Shaping an antibody against a BLUF domain

The target is a BLUF domain-containing protein from Hymenobacter, and the sequence used here may be just one domain of it. The site is mostly a surface of beta strands, bordered by loops and a little helix. The binder is an antibody Fv with a heavy and a light chain.

Target sequence: MPLHHLSYQSTALLSVSDTVMQDLLAKSRTYNTAHEVSGMLLYRDGQFVQVLEGEESVVRALYEKIRRDPRHTDVVKLADEPLTQRKFGAWAMAYRP

Starting antibody: VH: QVQLVQSGAEVKKPGSSVKVSCKASGGSVSDFPLSWVRQAPGQGLEWMGWIMPIIGKENYAQKFQGRVIITADESSNTAYMELNSLKSEDTAVYYCAKEKIKPGKNKNGPSIGILGIWGQGTMVTVSS VL: DIVLTQTPLSLPVSLGDQASISCRSSQSYVDEDGVDMLHWYLQKPGQSPKLLIYKVSNRASGVPDRFSGSGSGTDFTLKISRVEAEDLGVYFCSQIDYQLSLTFGAGTKLELK

In silico complex, binder last:
Amino acid sequence: MPLHHLSYQSTALLSVSDTVMQDLLAKSRTYNTAHEVSGMLLYRDGQFVQVLEGEESVVRALYEKIRRDPRHTDVVKLADEPLTQRKFGAWAMAYRP
Amino acid sequence: QVQLVQSGAEVKKPGSSVKVSCKASGGSVSDFPLSWVRQAPGQGLEWMGWIMPIIGKENYAQKFQGRVIITADESSNTAYMELNSLKSEDTAVYYCAKEKIKPGKNKNGPSIGILGIWGQGTMVTVSS
Amino acid sequence: DIVLTQTPLSLPVSLGDQASISCRSSQSYVDEDGVDMLHWYLQKPGQSPKLLIYKVSNRASGVPDRFSGSGSGTDFTLKISRVEAEDLGVYFCSQIDYQLSLTFGAGTKLELK
Repeated sequence: MPLHHLSYQSTALLSVSDTVMQDLLAKSRTYNTAHEVSGMLLYRDGQFVQVLEGEESVVRALYEKIRRDPRHTDVVKLADEPLTQRKFGAWAMAYRP
Repeated sequence: QVQLVQSGAEVKKPGSSVKVSCKASGGSVSDFPLSWVRQAPGQGLEWMGWIMPIIGKENYAQKFQGRVIITADESSNTAYMELNSLKSEDTAVYYCAKEKIKPGKNKNGPSIGILGIWGQGTMVTVSS
Repeated sequence: DIVLTQTPLSLPVSLGDQASISCRSSQSYVDEDGVDMLHWYLQKPGQSPKLLIYKVSNRASGVPDRFSGSGSGTDFTLKISRVEAEDLGVYFCSQIDYQLSLTFGAGTKLELK
């Protein structure tokens, strides 16, 4: 099964509190574990950067759901291409504040 | 608060290579795109490429594809631009520039392509 | 590839004049949210470029309100309501394309008559 990665950058519409971030991460990790998705989420200075790794159709479907999330705007896709090896394979969603 | 400090001026002969460094402070070289832009004397700005180490991606202007290599070293918080097979028309000031990031709740959008932080520039002179 | 055409290439002014600089893109380009990705920079003599306006009309931090940007699609304008000496230099427009490659216009030199 070919591996795929998708990365994007976006602007948070509102400041994300620690409590909200922890809830988001918990839900993302549950979903990602169930769908064999690994990745990384950075939230810094009002900006999100995220990497999603997994099966192509799963990753692209997840991206479309994330892109429509009302907590951010101005989504720019940075990568959407085949991947030979997971970079964040130990994490359902690694977090970098 | 992010600052970019570049290596010093260089004089090179045609056919050689140059590697310019760009050290970041007050922020990470890895987390958001960092671009290289050059300016020949009396000329405009010319984008060469960007790197975003956290996602493992580089993007090069077609004009420089195959001649430029942009890298980053997270441990030293430094980006590099190497330009090979130098010609006299490569004489220019080379800038590193980083995407501007707005703090807090701001609907100004992502910073890719918005070069808000610039290094001081590095003059590279290519002459025989 | 996007080509950005700036007019004029040289703009002589007296202090206190209005100034208007045009940037025309070879293609209409917006991000996934429909926002035009057109930016303006000022390079004063002997200095690095500085971000002036981003996404058409948003002034960067510290930029006076005498600077305004407008436009959409392929046609964009930077206006200075009253030119001051500190405004002299070269103005560049810039745009990013769908392949995330940046392009700059050739520049407009704002200079005293």

Residues are numbered sequentially along each chain, with no antibody numbering scheme. All structures and outcomes here are computed predictions, untested by experiment.

The target's strands offer nonpolar M40, L42, V49, V51, V76 and L78, with charged R44, D45, D74, E81, K87 and R96 around them. Each trial makes a change to the template, meaning the best design so far, and is judged against it.

We begin with heavy I55L in CDR-H2, where the isoleucine rests against target S7, V51 and L78. The change is predicted to be severely damaging, and the antibody can no longer be placed with confidence. Leucine is just as greasy but branches farther from the backbone, so this spot probably selects for shape.

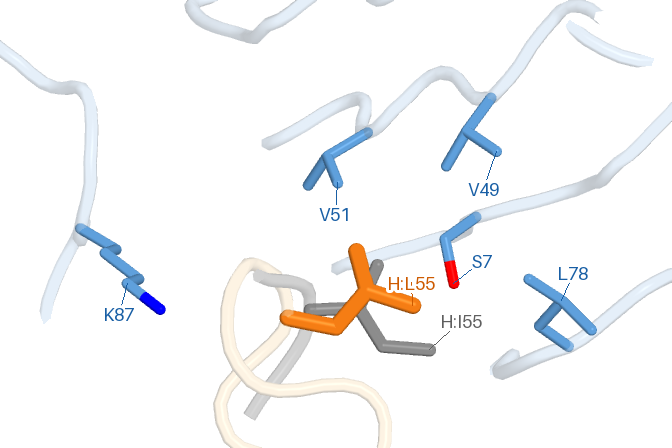
Heavy I55L near target S7, V51 and L78, with the old side chain gray, the new one orange and target residues blue. These views use one predicted model apiece and draw its polar contacts as dashes; only those that persist from model to model count as bonds in the text.

Next is heavy D31E in CDR-H1. The aspartate touches target L42 and forms a salt bridge with R44. The modelled interface improves, and this becomes the template. Glutamate keeps both contacts and adds a salt bridge to target R96, presumably because its extra methylene brings both arginines within reach. Elsewhere, heavy I101 picks up target Q47 and light E32 picks up V75, while heavy K57 loses its packing with L78.

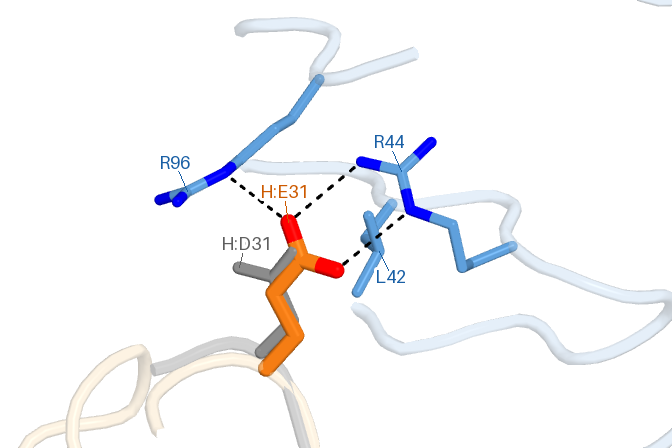
Heavy D31E with target L42, R44 and R96.

Heavy I54L alters a CDR-H2 residue lying against target M40, L42 and R96. It is predicted to be tolerated, with no real gain, so the template stays. Leucine keeps those neighbours, reaches target V49 and makes a backbone hydrogen bond to K87. This position seems less particular about branching than heavy 55.

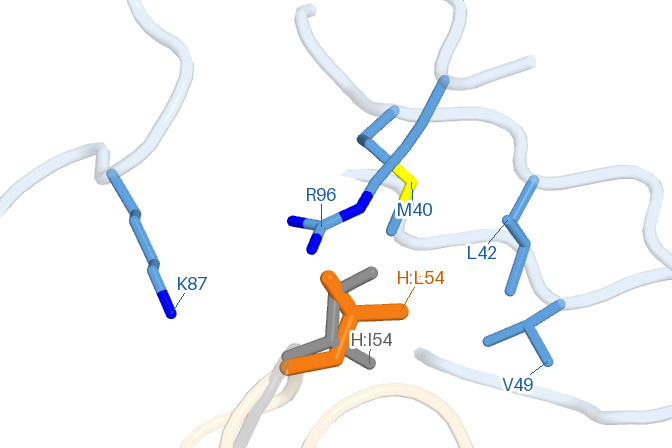
Heavy I54L among target M40, L42, V49, K87 and R96.

In CDR-H3, heavy I112N replaces an isoleucine that covers target V76 and L78. The modelled interface deteriorates sharply, leaving no reliable binding arrangement. An amide is probably a poor partner for these nonpolar residues, and losing the beta branch may also unsettle the loop.

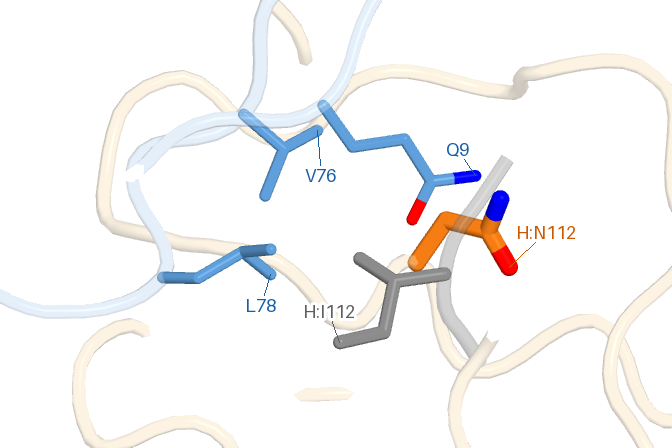
Heavy I112N laid onto the template's pose, with target Q9, V76 and L78.

Heavy F32G removes the CDR-H1 ring that sits among target Q9, L42, R44, Q47 and V49. The prediction is severely damaging, with no trustworthy placement of the antibody. Glycine likely leaves a hollow in the middle of the interface and loosens the loop as well.

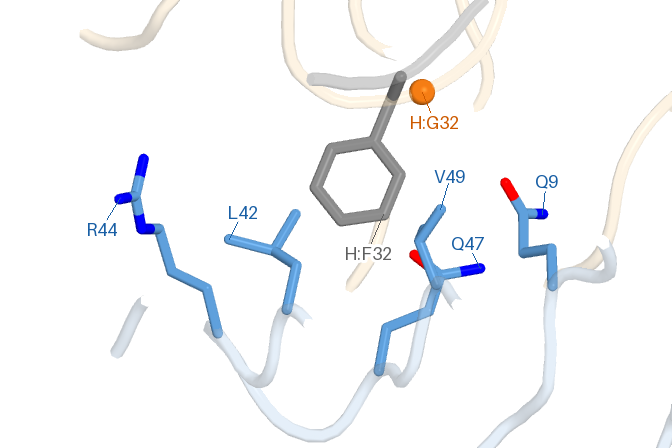
Heavy F32G with target Q9, L42, R44, Q47 and V49.

Heavy E99N changes a CDR-H3 glutamate that hydrogen bonds to target Q9. The modelled interface deteriorates greatly, and the docking becomes uncertain. Asparagine can form hydrogen bonds too, but it is shorter and neutral, so reach or charge may be what matters.

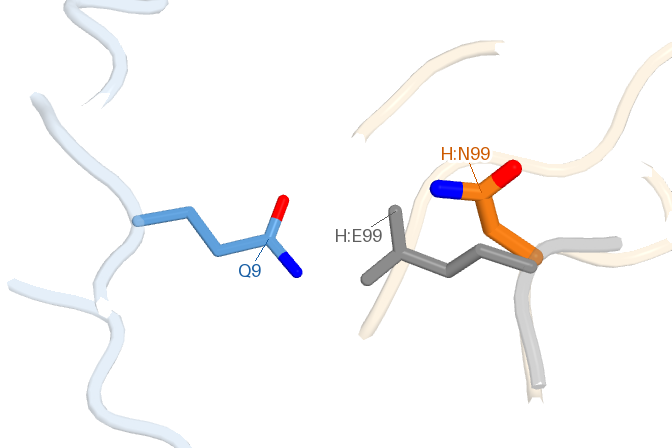
Heavy E99N beside target Q9.

With heavy S28T we move to a CDR-H1 serine that has no consistent contact with the target. The change is predicted to be tolerated, and the template is unchanged. Threonine also stays clear of the target, which probably leaves its extra methyl with little to do.

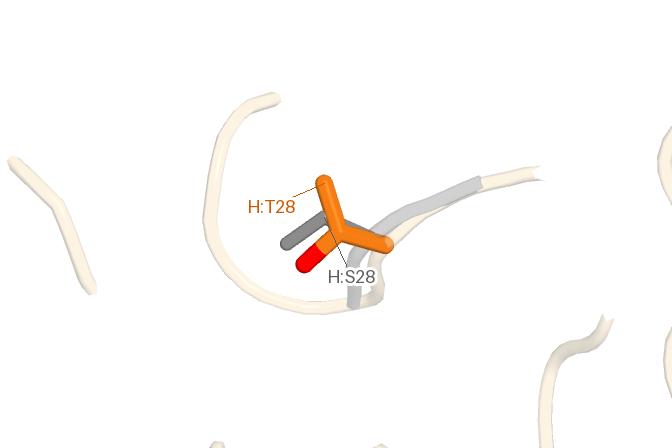
Heavy S28T, with no target residue close enough to draw.

Heavy W50Y, in CDR-H2, also concerns a residue without a lasting target contact. Here the modelled interface deteriorates drastically, and no dependable pose emerges. Target contacts do not explain this; the large indole may support the loops that do the binding.

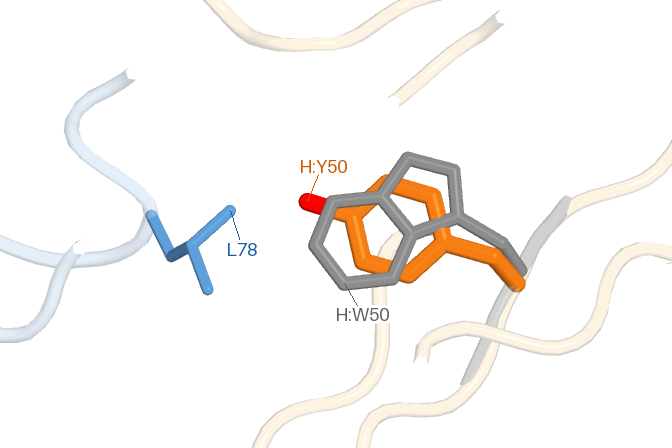
Heavy W50Y near target L78.

Heavy E99A returns to the glutamate bonded to target Q9. It is predicted to be damaging, though less so than asparagine, and the pose is again uncertain. Alanine cannot make the side-chain hydrogen bond. Both replacements lose length and negative charge, which suggests that polarity alone is not enough here.

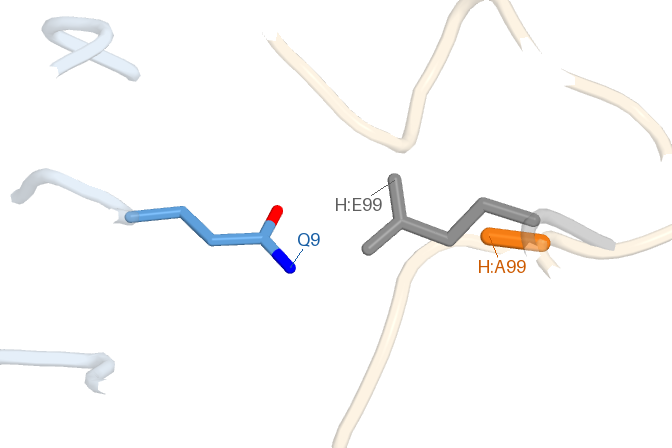
Heavy E99A beside target Q9.

On the light chain, L100F enlarges a CDR-L3 leucine that touches target L78. The modelled interface deteriorates. The ring spreads across target V76, K77 and L78, but light E32 loses its contact with V75 and light D33 loses a hydrogen bond to T73. The added bulk may gain local packing at the cost of CDR-L1's fit.

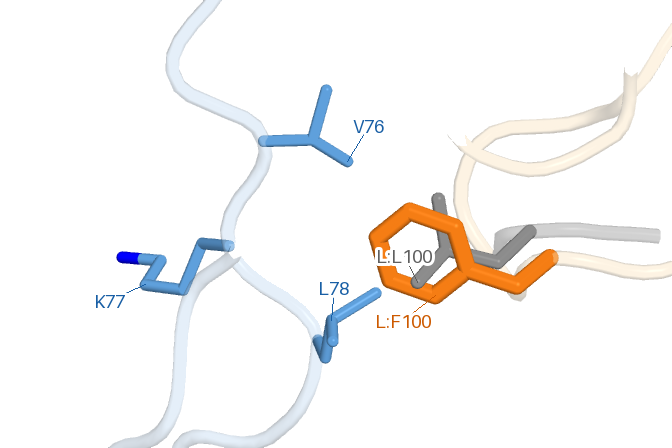
Light L100F with target V76, K77 and L78.

Light Y29F takes the hydroxyl off a CDR-L1 tyrosine that does not regularly meet the target. The result is about level, so the change is predicted to be tolerated but is not kept. Phenylalanine makes no stable contact either, and the hydroxyl appears dispensable.

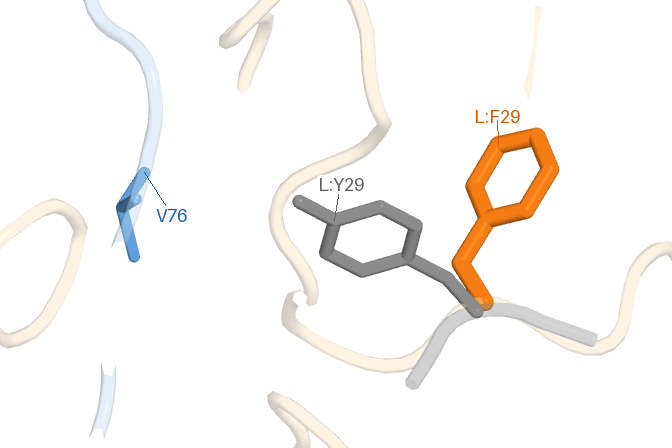
Light Y29F near target V76.

Back in CDR-H2, heavy K57A trims a lysine that forms a salt bridge with target E81. This is predicted to be highly damaging, and the complex loses any well-defined arrangement. The charge pair probably anchors this edge of the site, although the lysine's long stem may contribute too.

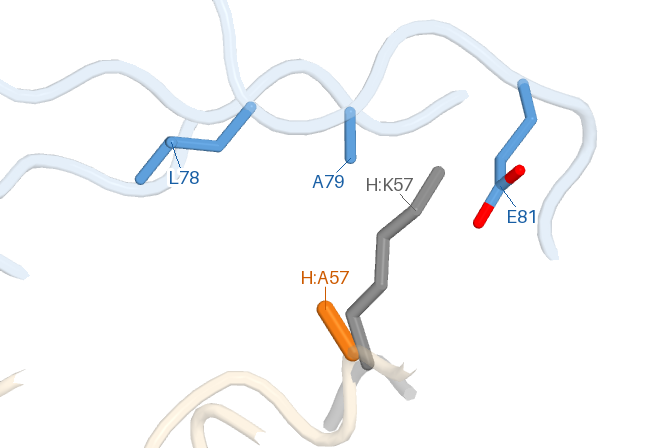
Heavy K57A laid onto the template's pose, with target L78, A79 and E81.

Heavy I54Y puts a tyrosine in place of the isoleucine against target M40, L42 and R96. The modelled interface deteriorates severely, with no convincing pose. Since leucine is tolerated, the space likely suits a medium aliphatic side chain and cannot accommodate a large ring with a polar tip.

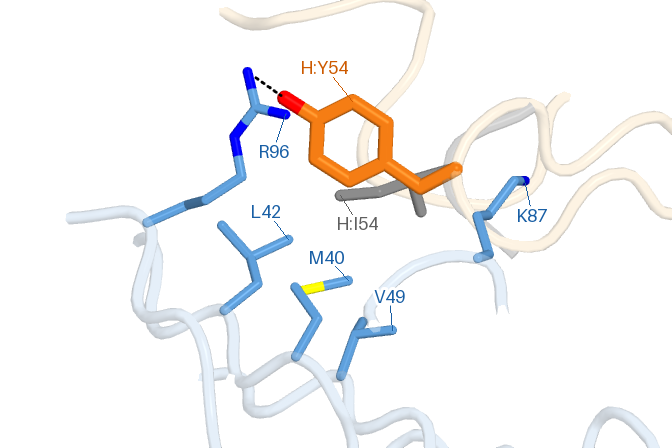
Heavy I54Y among target M40, L42, V49, K87 and R96.

Heavy I112T revisits the isoleucine over target V76 and L78. It is predicted to be tolerated, without displacing the template. Threonine has no persistent target contact, and the antibody shifts. Heavy E74 gains a salt bridge with target K87, heavy I101 a backbone hydrogen bond to Q9, and heavy K102 a contact with D45, while heavy F32 lets go of Q9, R44 and Q47. These gains seem to offset the losses. Unlike asparagine, threonine keeps a beta branch and a methyl, which may be enough to keep the loop in working shape.

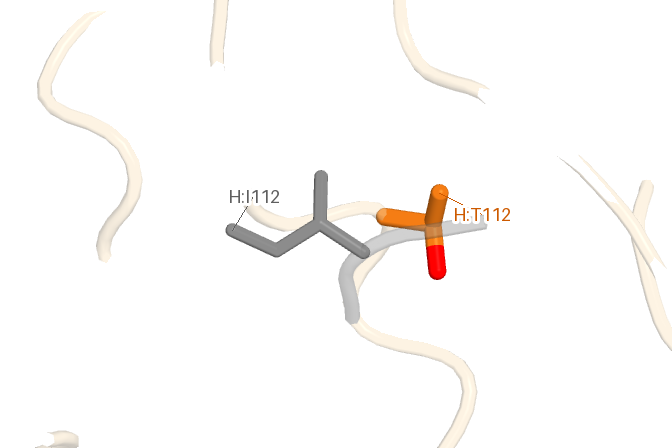
Heavy I112T, with the old binder laid onto the new pose and no target residue close enough to draw.

Heavy I101L changes a CDR-H3 isoleucine that leans on target D45 and Q47. It is predicted to be strongly advantageous and joins heavy D31E in the template. Leucine keeps both contacts and extends to target R44. Its more distant branch probably fits better against the carbon stems of these polar residues.

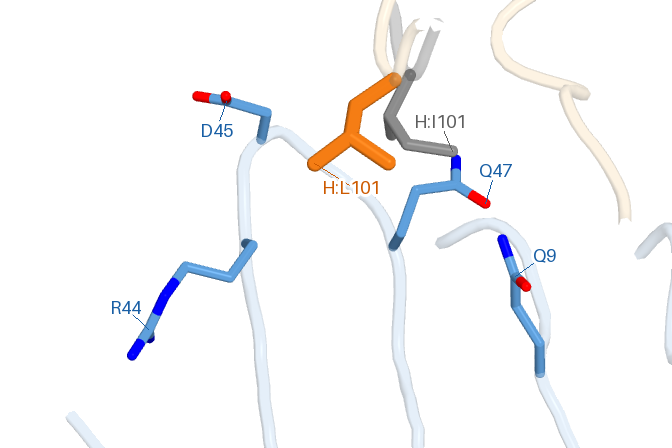
Heavy I101L with target Q9, R44, D45 and Q47.

Heavy S111G strips the side chain from a CDR-H3 serine that only grazes target Q9 and V76. The modelled interface deteriorates, and the serine stays. Glycine retains just the faint contact with Q9. So small a loss hardly explains the result, and added loop flexibility may be the real cost.

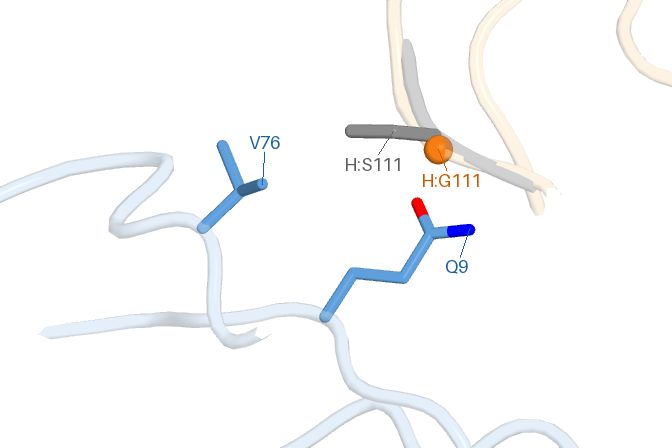
Heavy S111G with target Q9 and V76.

Heavy S30V alters a CDR-H1 serine that brushes target R96. The change is predicted to be advantageous and is carried into the template. Valine touches R96 just as lightly, while heavy K57, some way off, gains a contact with target A79. The contacts offer no clear explanation, though valine may steady the loop carrying heavy E31 and F32.

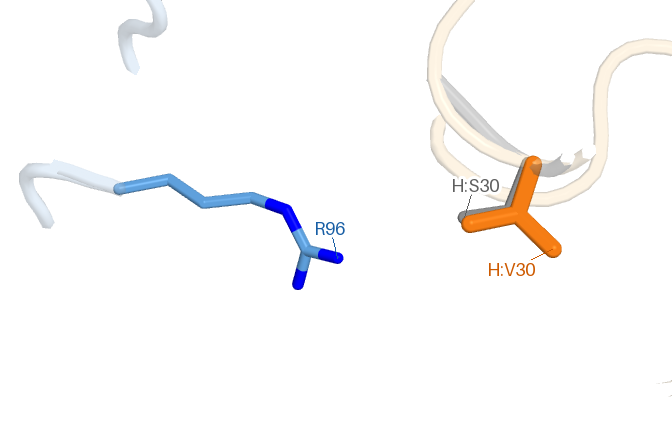
Heavy S30V beside target R96.

Light D33Y replaces a CDR-L1 aspartate that hydrogen bonds to the backbone of target D74 while sitting near its like-charged side chain. The change is predicted to be damaging and is set aside. Tyrosine touches and hydrogen bonds to target T73, but the bond to D74 is gone. Light E32 also loses its hydrogen bond to target Y63, and heavy K57 its contact with A79. Those losses apparently outweigh any relief of repulsion.

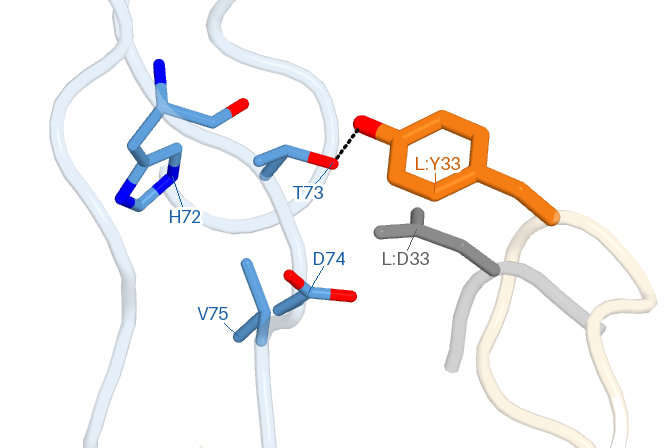
Light D33Y with target H72, T73, D74 and V75.

The best design overall carries heavy S30V+D31E+I101L, with the light chain unchanged. Its modelled interface is much improved over the start and is predicted with confidence.

Final antibody: VH: QVQLVQSGAEVKKPGSSVKVSCKASGGSVVEFPLSWVRQAPGQGLEWMGWIMPIIGKENYAQKFQGRVIITADESSNTAYMELNSLKSEDTAVYYCAKEKLKPGKNKNGPSIGILGIWGQGTMVTVSS VL: DIVLTQTPLSLPVSLGDQASISCRSSQSYVDEDGVDMLHWYLQKPGQSPKLLIYKVSNRASGVPDRFSGSGSGTDFTLKISRVEAEDLGVYFCSQIDYQLSLTFGAGTKLELK

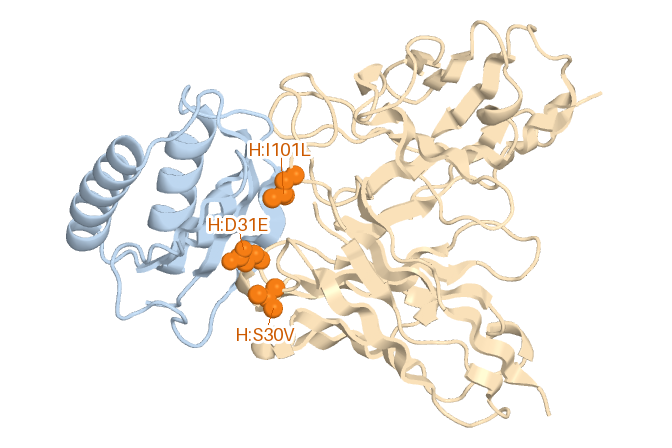
The final complex, with the target pale blue, the binder pale orange and the side chains that differ from the start as orange spheres.

So what does this target want? Across its strands, the predictions favor closely fitted nonpolar side chains: phenylalanine at heavy 32, isoleucine or leucine at heavy 54, isoleucine at heavy 55, and leucine at heavy 101 and light 100. Heavy 112 takes isoleucine, or threonine with a shifted pose. For polar partners, they favor long side chains: heavy E31 reaching target R44 and R96, heavy K57 pairing with target E81, and heavy E99 bonding to target Q9. Light D33 is preferred to tyrosine beside target D74, and heavy V30, W50 and S111 are favored despite little direct contact.

The predictions argue against aromatic bulk at heavy 54 and light 100, leucine at heavy 55, asparagine at heavy 112, glycine at heavy 32 or 111, and short, neutral replacements at heavy 57 or 99. What they reward is a small adjustment of reach or shape that leaves the surrounding interface intact.